User: The target is a lipooligosaccharide biosynthesis protein from Actinobacillus pleuropneumoniae: MQSMELRNYVISLKNNSQRRNHMMSEFAKQHIPFVFFDAITPDLIERKAKEFGIDITTSPLIKGEIACALSHIALWRLAQEQGLDYIAIFEGDIYLGENA

The starting minibinder is: NAPLRQRLERILVLRIGARRYRAEIGAERLGPAAVRLSAVMRQIDDPDAPPLDIDSRLEFPRARSDEGLESLLQMGAQMVASQGDVESVEYRQ

Folding the sequences together gives this model.
């Protein structure tokens, strides 16, 4: 197992290569290592919420917003499972309207 | 004239395996377009262990309502609770 501890994750839609290329360029300029996390999409929210033990049936958020929140929460679980002291979670998109 | 709530907190004490944790989960408004969803988890039985510190920044309109903020806090707290056996819950506003 590689002993390197990665603490920077960027949430990004898997098929949004333009945005991923932008984020790779920006992080490379600053010499900041990071890993992409494939954003949970709205069609998966029920499955992921069940996996995480979350009841979304009464949430006032729309599916895209729930998917965004679940992507962050998935990284919370990853940080706990990997025993990290700190995790920095970035969104590769500064707005939610690209696919809403 | 009641202002929107700026920060909601939930504190869980839970057992995960042989260890007990105190988790402070918070959801708070940041400016006009952002919400911070955070967690700090500390091992109760090993105070020298470093905490896990998580900071998530979310940007979408419905998260700014009181109901949206509460929903975000509940989602974070439910995920943390699902990792173990919850011993206590404390609510703060």
């Amino acid at each position: 197992m590689q002993s390197m501890e990665l603490r920077n994750y960027v949430i990004s839609l898997k098929n949004n290569s333009q945005r991923r290329n932008h984020m790779m360029s920006e992080f490379a300029k600053q010499h900041i290592p990071f890993v992409f996390f494939d954003a949970i999409t709205p069609d998966l929210i029920e499955r992921k919420a069940k996996e995480f033990g979350i009841d979304i049936t009464t949430s006032p958020l729309i599916k895209g917003e729930i998917a965004c929140a679940l992507s962050h929460i998935a990284l919370w679980r990853l940080a706990q499972e990997q025993g990290l002291d700190y995790i920095a979670i970035f969104e590769g998109d500064i707005y939610l309207g690209e696919n809403a | 004239n009641a202002p929107l709530r700026q920060r909601l907190e939930r504190i869980l004490v839970l057992r995960i395996g042989a260890r007990r944790y105190r988790a402070e989960i918070g959801a708070e408004r940041l400016g006009p377009a952002a919400v911070r969803l955070s967690a700090v988890m500390r091992q109760i039985d090993d105070p020298d262990a470093p905490p896990l510190d998580i900071d998530s920044r979310l940007e979408f309109p419905r998260a700014r309502s009181d109901e949206g903020l509460e929903s975000l806090l509940q989602m974070g707290a439910q995920m943390v609770a699902s990792q173990g056996d919850v011993e206590s819950v404390e609510y703060r506003q």

Where does it sit?

Expert: Its fourth strand pairs with the target's strand at Ile87 and faces a helix bearing Ala69, His72, Trp76 and Gln80. The binder's helix lies against the target's Ile54 to Leu61 loop. All structures and shifts in binding here are computed, not measured.

User: In the first round, binder Leu37 rests on the target's Trp76, and Leu72 on its Leu61. Would you expect L37V/L72T to loosen the hold?

Expert: Yes, the predicted hold is far looser. Val37 still meets Trp76, but Thr72 only grazes Leu61. Lost hydrophobic cover there may be responsible, though neither change is tested alone.

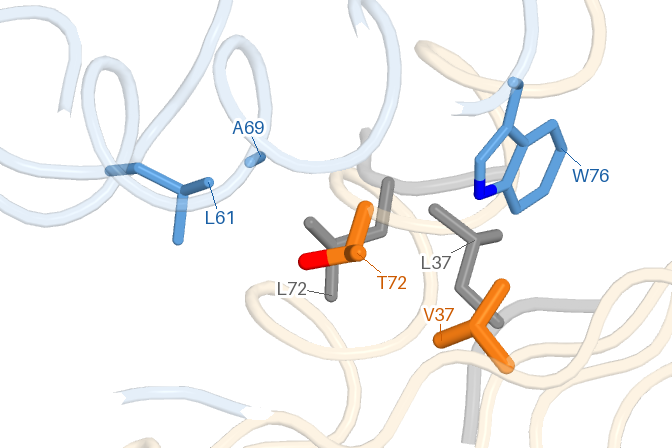
L37V/L72T near target Leu61 and Trp76, with old side chains gray, new ones orange and target residues blue. Only one of the repeated predictions is pictured each time, with dashes for its possible hydrogen bonds; the text goes by what most predictions agree on, which may be fewer bonds.

User: Binder Met41 touches target Gln80, and Arg62 touches Leu61, Ile62 and Glu65. Claim: M41R/R62D binds better. Agree or disagree?

Expert: Disagree; it is predicted to be about equal. Arg41 hardly reaches Gln80. Asp62 keeps a backbone hydrogen bond to Glu65, despite bringing like charges together. Neither original side chain seems essential.

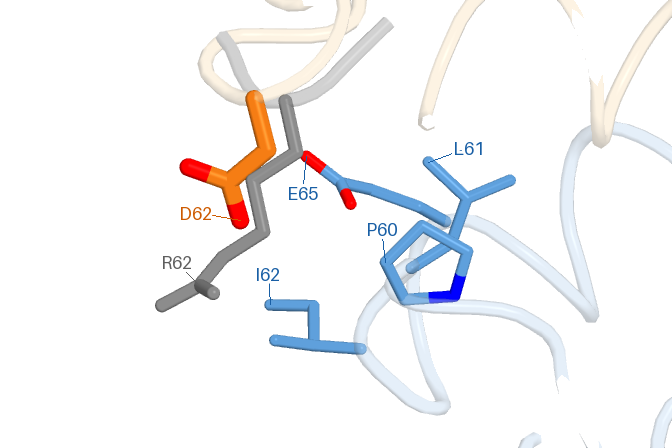
R62D beside target Leu61, Ile62 and Glu65.

User: Binder Met75 lies against target Ile54, Ala69, Leu70 and Ile73, while Gln83 brushes Gln80. Would M75F/Q83G compromise the hold?

Expert: Unlikely; the modelled hold stays about the same. Phe75 meets the target's Ile54, Ile56, Ser59 and Ile66, apparently swapping one greasy fit for another. Gly83 makes no lasting contact.

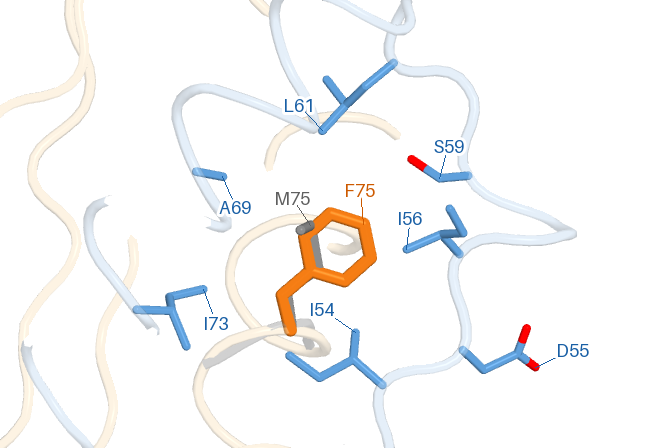
M75F among target Ile54, Ile56 and Ser59.

User: Binder Leu52 contacts target Ala79, Gln80, Leu84 and Asp85, and Leu58 contacts Ala69 and His72. What's L52V/L58S likely to do to binding?

Expert: Diminish it, the predictions say. Val52 only skims Leu84 and Asp85. Ser58 keeps His72 and hydrogen-bonds to target Glu91, but leaves Ala69. Both shorter side chains probably bury less surface.

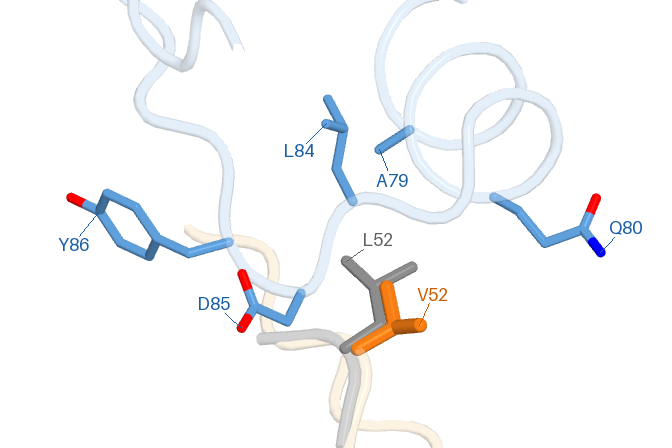
L52V near target Gln80, Leu84 and Asp85.

User: Back to binder Met75, in its hydrophobic patch, and Gln83, beside target Gln80. After M75F/Q83Y, is binding more or less avid?

Expert: More avid, as modelled, making this the current lead. Phe75 contacts target Ile54, Ile56, Ser59 and Ala69. Tyr83 leans on Gln80 and hydrogen-bonds to Trp76's backbone. Phe75 with Gly83 brings no gain, so tyrosine makes the difference here, plausibly by combining a broad ring with a hydroxyl.

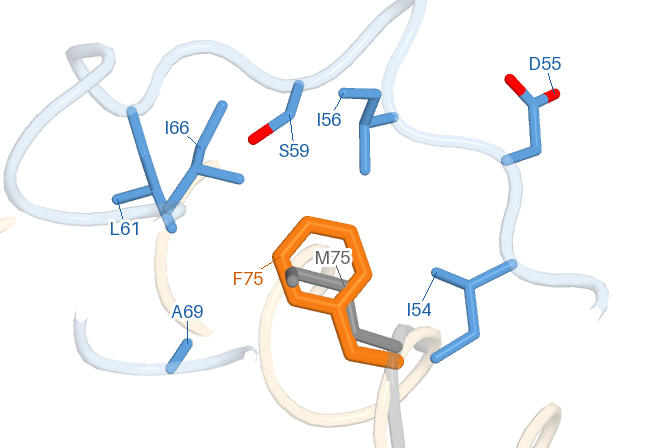
M75F against target Ile54, Ile56, Ser59 and Ala69.

User: Binder Tyr83 now has those contacts, and Gln78 touches target Ile54 and bonds to Asp55's backbone. If you tried Q78R/Y83R, what would you anticipate?

Expert: A predicted decline. Arg78 bonds to the target's Gly53 backbone instead and leaves Ile54. Arg83 contacts and bonds to Gln80, but loses the link to Trp76. Either loss could explain it.

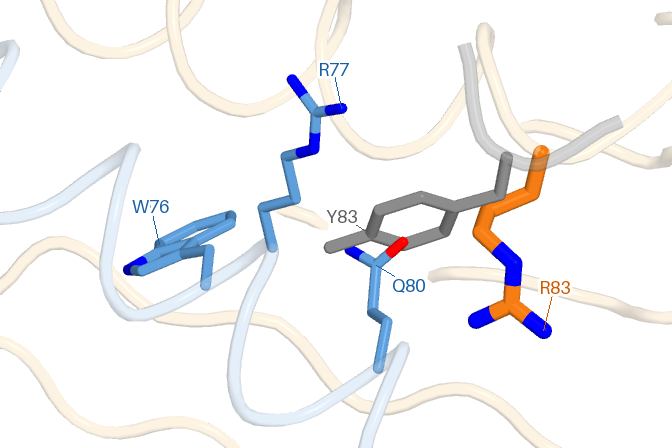
Y83R near target Trp76, Arg77 and Gln80.

User: Binder loop residues Pro61 and Arg64 have no stable target contacts. Would you expect P61R/R64L to loosen the hold?

Expert: No, the computed hold tightens, and this becomes the current lead. Arg61 lies against target Tyr95, Leu64 grazes Leu61, and binder Arg62 gains a hydrogen bond to target Pro60's backbone. Removing proline may let the loop settle better, but the two changes share the credit.

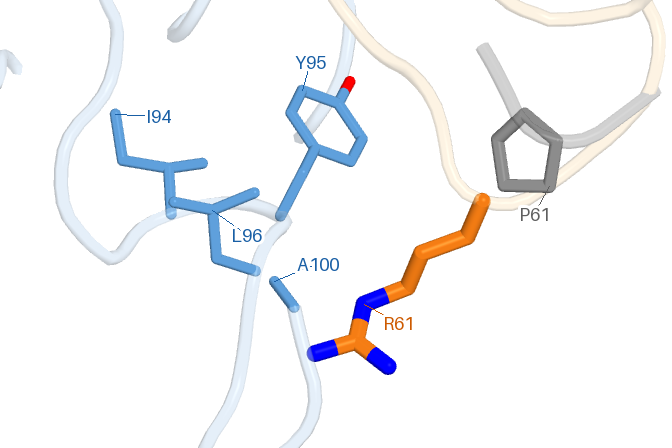
P61R beside target Ile94 and Tyr95.

User: Binder Leu37 sits on target Trp76, and Pro51 skims Leu84 and Asp85. Claim: L37N/P51A beats the current lead. Agree?

Expert: Disagree; predicted binding is about level, with both keeping those contacts. That position 37 tolerates asparagine hints that L72T causes the first round's drop.

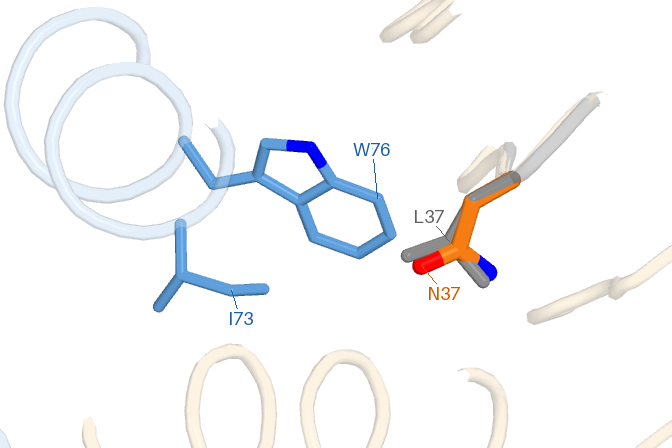
L37N near target Ile73 and Trp76.

User: Binder Asp53 pairs with the backbone of target Asp85 and Ile87 and touches Tyr86. Glu59's backbone bonds to target Glu91. Would D53R/E59V compromise the hold?

Expert: Unlikely; little change is predicted. Arg53 keeps those contacts, presumably because backbone pairing is indifferent to side-chain charge. Val59 trades the Glu91 bond for contact with target Ile94.

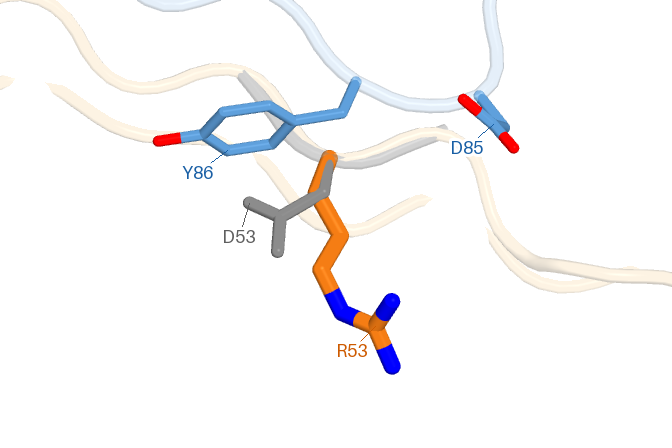
D53R beside target Asp85 and Tyr86.

User: Binder Leu52 touches target Gln80, as does Tyr83, which also bonds to Trp76. What's L52A/Y83L likely to do?

Expert: Greatly diminish predicted binding. Ala52 scarcely reaches target Asp85 and Tyr86, while Leu83 meets Trp76 and Arg77 without a hydrogen bond. The binder shifts, pulling its Ile25 and Leu37 off Trp76 and breaking the backbone pairing with Asp85. The two original residues may together brace it around Gln80.

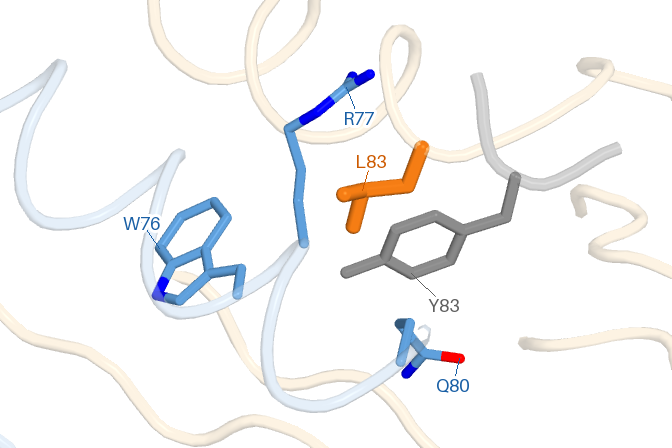
Y83L near target Trp76, Arg77 and Gln80.

User: Binder Ser56 hydrogen-bonds to target His72 and Trp76, and Phe60 rests on Glu65. After S56A/F60P, is binding more or less avid?

Expert: Far less avid, by prediction. Ala56 touches target His72 and Ile89 but has no hydroxyl to bond with, and Pro60 nearly leaves Glu65. Binder Asp55 and Arg57 also lose backbone bonds to the target's strand. The missing hydroxyl, proline's rigidity or both could be loosening the pairing.

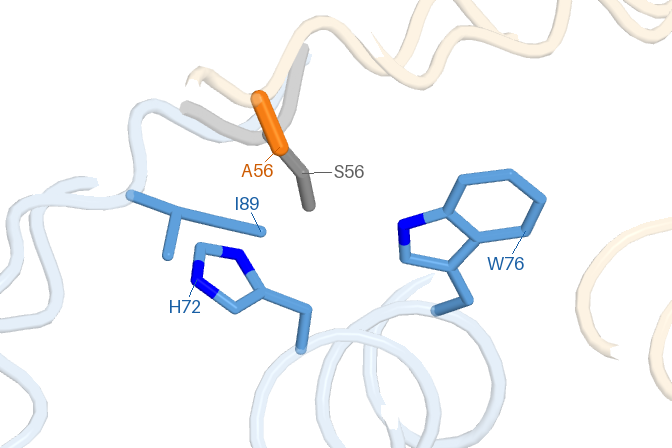
S56A among target His72, Trp76 and Ile89.

User: Binder Ile54 contacts target Trp76 and Ile87, and Leu58 contacts Ala69 and His72. What would you anticipate from I54V/L58F?

Expert: Essentially no predicted change. Val54 keeps only Trp76, while Phe58 adds target Cys68 to leucine's contacts. The gain and loss may cancel.

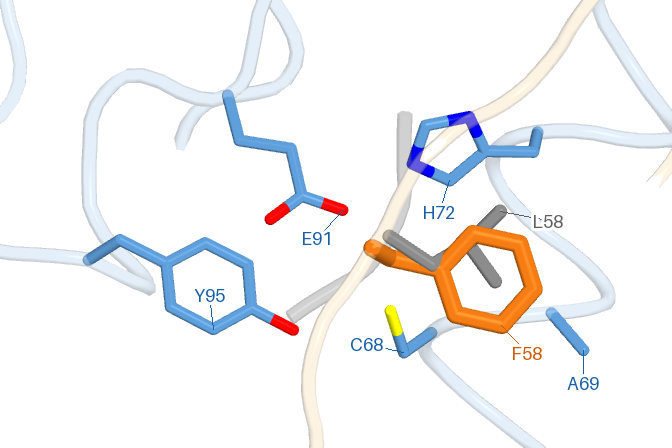
L58F against target Cys68, Ala69 and His72.

User: Binder Arg57 pairs with target Ile89 and touches Phe90; Leu58 again covers Ala69 and His72. Would you expect R57Y/L58I to loosen the hold?

Expert: No, the computed hold is about unchanged. Tyr57 keeps both contacts, and Ile58 keeps just His72. So losing Ala69 need not be costly, and sizeable hydrophobic residues seem interchangeable at 58.

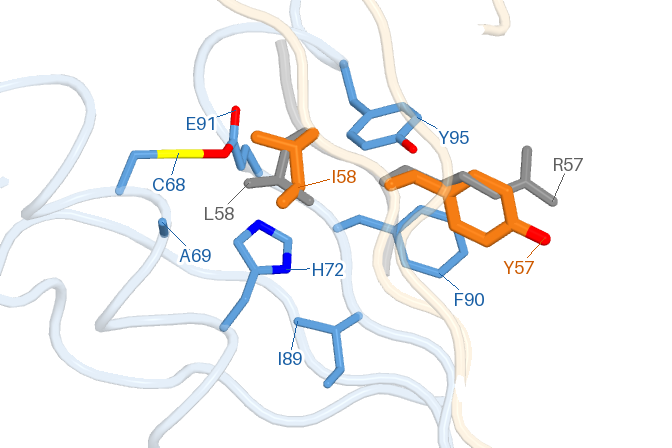
R57Y/L58I near target His72, Ile89 and Phe90.

User: Binder Pro51 brushes target Leu84 and Asp85, and Glu67 brushes Pro60. Claim: P51Y/E67T binds better. Agree?

Expert: Disagree; the prediction is roughly even. Tyr51 hydrogen-bonds to target Gln80, and Thr67 stays marginal. A bond at the rim may do little more than replace one to water.

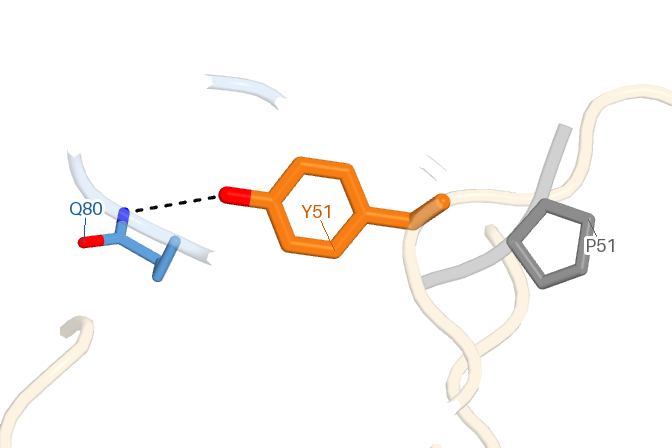
P51Y beside target Gln80.

User: Binder Asp53 pairs with the target's strand and touches Tyr86, while Arg61 lies on Tyr95. Would D53L/R61Y compromise the hold?

Expert: Unlikely; the modelled hold is similar. Leu53 preserves its contacts, while Tyr61 leaves Tyr95 and grazes target Asp93. The Tyr95 contact therefore seems not to explain the gain from P61R/R64L.

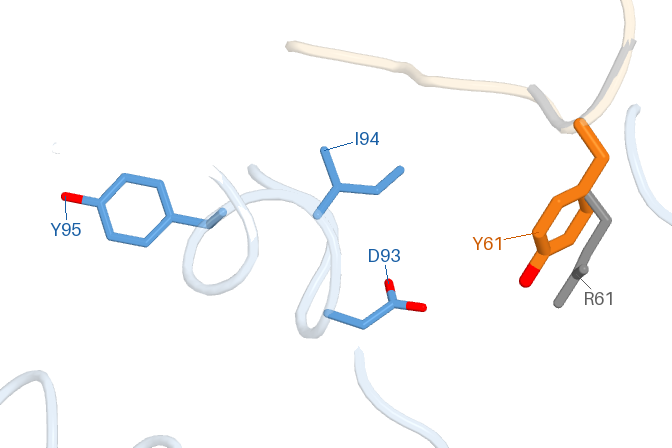
R61Y near target Asp93, Ile94 and Tyr95.

User: Binder Glu59 has its backbone bond to target Glu91, and Ser82 skims Phe52. What's E59K/S82M likely to do?

Expert: Likely nothing, as computed. Lys59 keeps the bond and reaches target Tyr95, and Met82 meets Gly53. These added contacts may be too peripheral to matter.

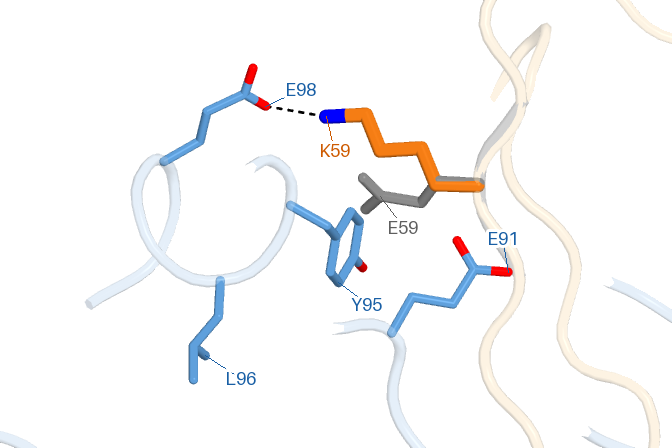
E59K near target Glu91 and Tyr95.

User: Again binder Glu59 bonds to target Glu91, and Glu67 skims Pro60. After E59L/E67D, is binding more or less avid?

Expert: Apparently neither; predicted binding looks unchanged. Leu59 exchanges the bond for contact with target Ile94, as valine does, and Asp67 still hardly reaches Pro60. Both positions seem permissive.

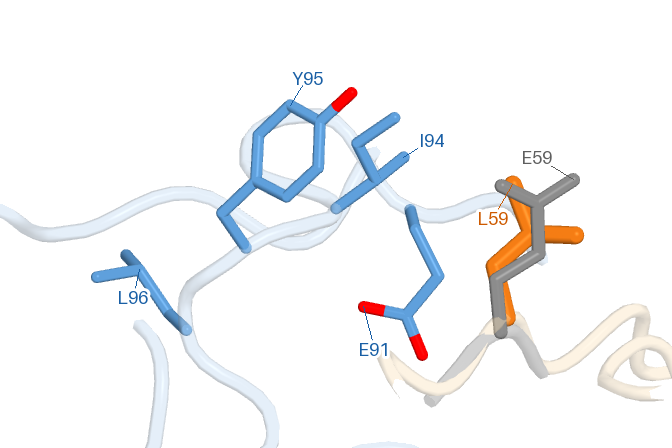
E59L near target Glu91 and Ile94.

User: Which design comes out best overall?

Expert: The one carrying P61R/R64L/M75F/Q83Y, with a confidently modelled interface and better predicted binding than the start: NAPLRQRLERILVLRIGARRYRAEIGAERLGPAAVRLSAVMRQIDDPDAPPLDIDSRLEFRRALSDEGLESLLQFGAQMVASYGDVESVEYRQ

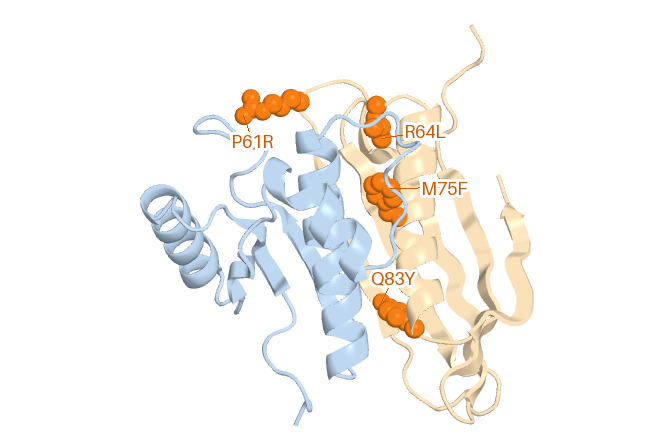
The final complex, with the target pale blue, the binder pale orange and side chains differing from the start as orange spheres.

User: What does this target want from a binder?

Expert: The predictions favor a strand paired along the target's Asp85 to Glu91, with hydrophobic cover on the neighboring helix and loop. Binder Ile25, Leu37, Ile54 and Met79 surround target Trp76, Leu72 covers Leu61, and phenylalanine or methionine at 75 sits against the target's Ile54.

The clearest preference is tyrosine at binder position 83, bonding to Trp76's backbone. With less certainty, since changes come in pairs, the predictions favor leucine at 52, serine at 56, a sizeable hydrophobic residue at 58, glutamine at 78, and Arg61 with Leu64. Binder positions 51, 53, 57, 59 and 67 tolerate variety.

They argue against shrinking the leucines at 52 and 72, replacing Tyr83 with arginine or leucine, and combining alanine at 56 with proline at 60, which disrupts the modelled strand pairing.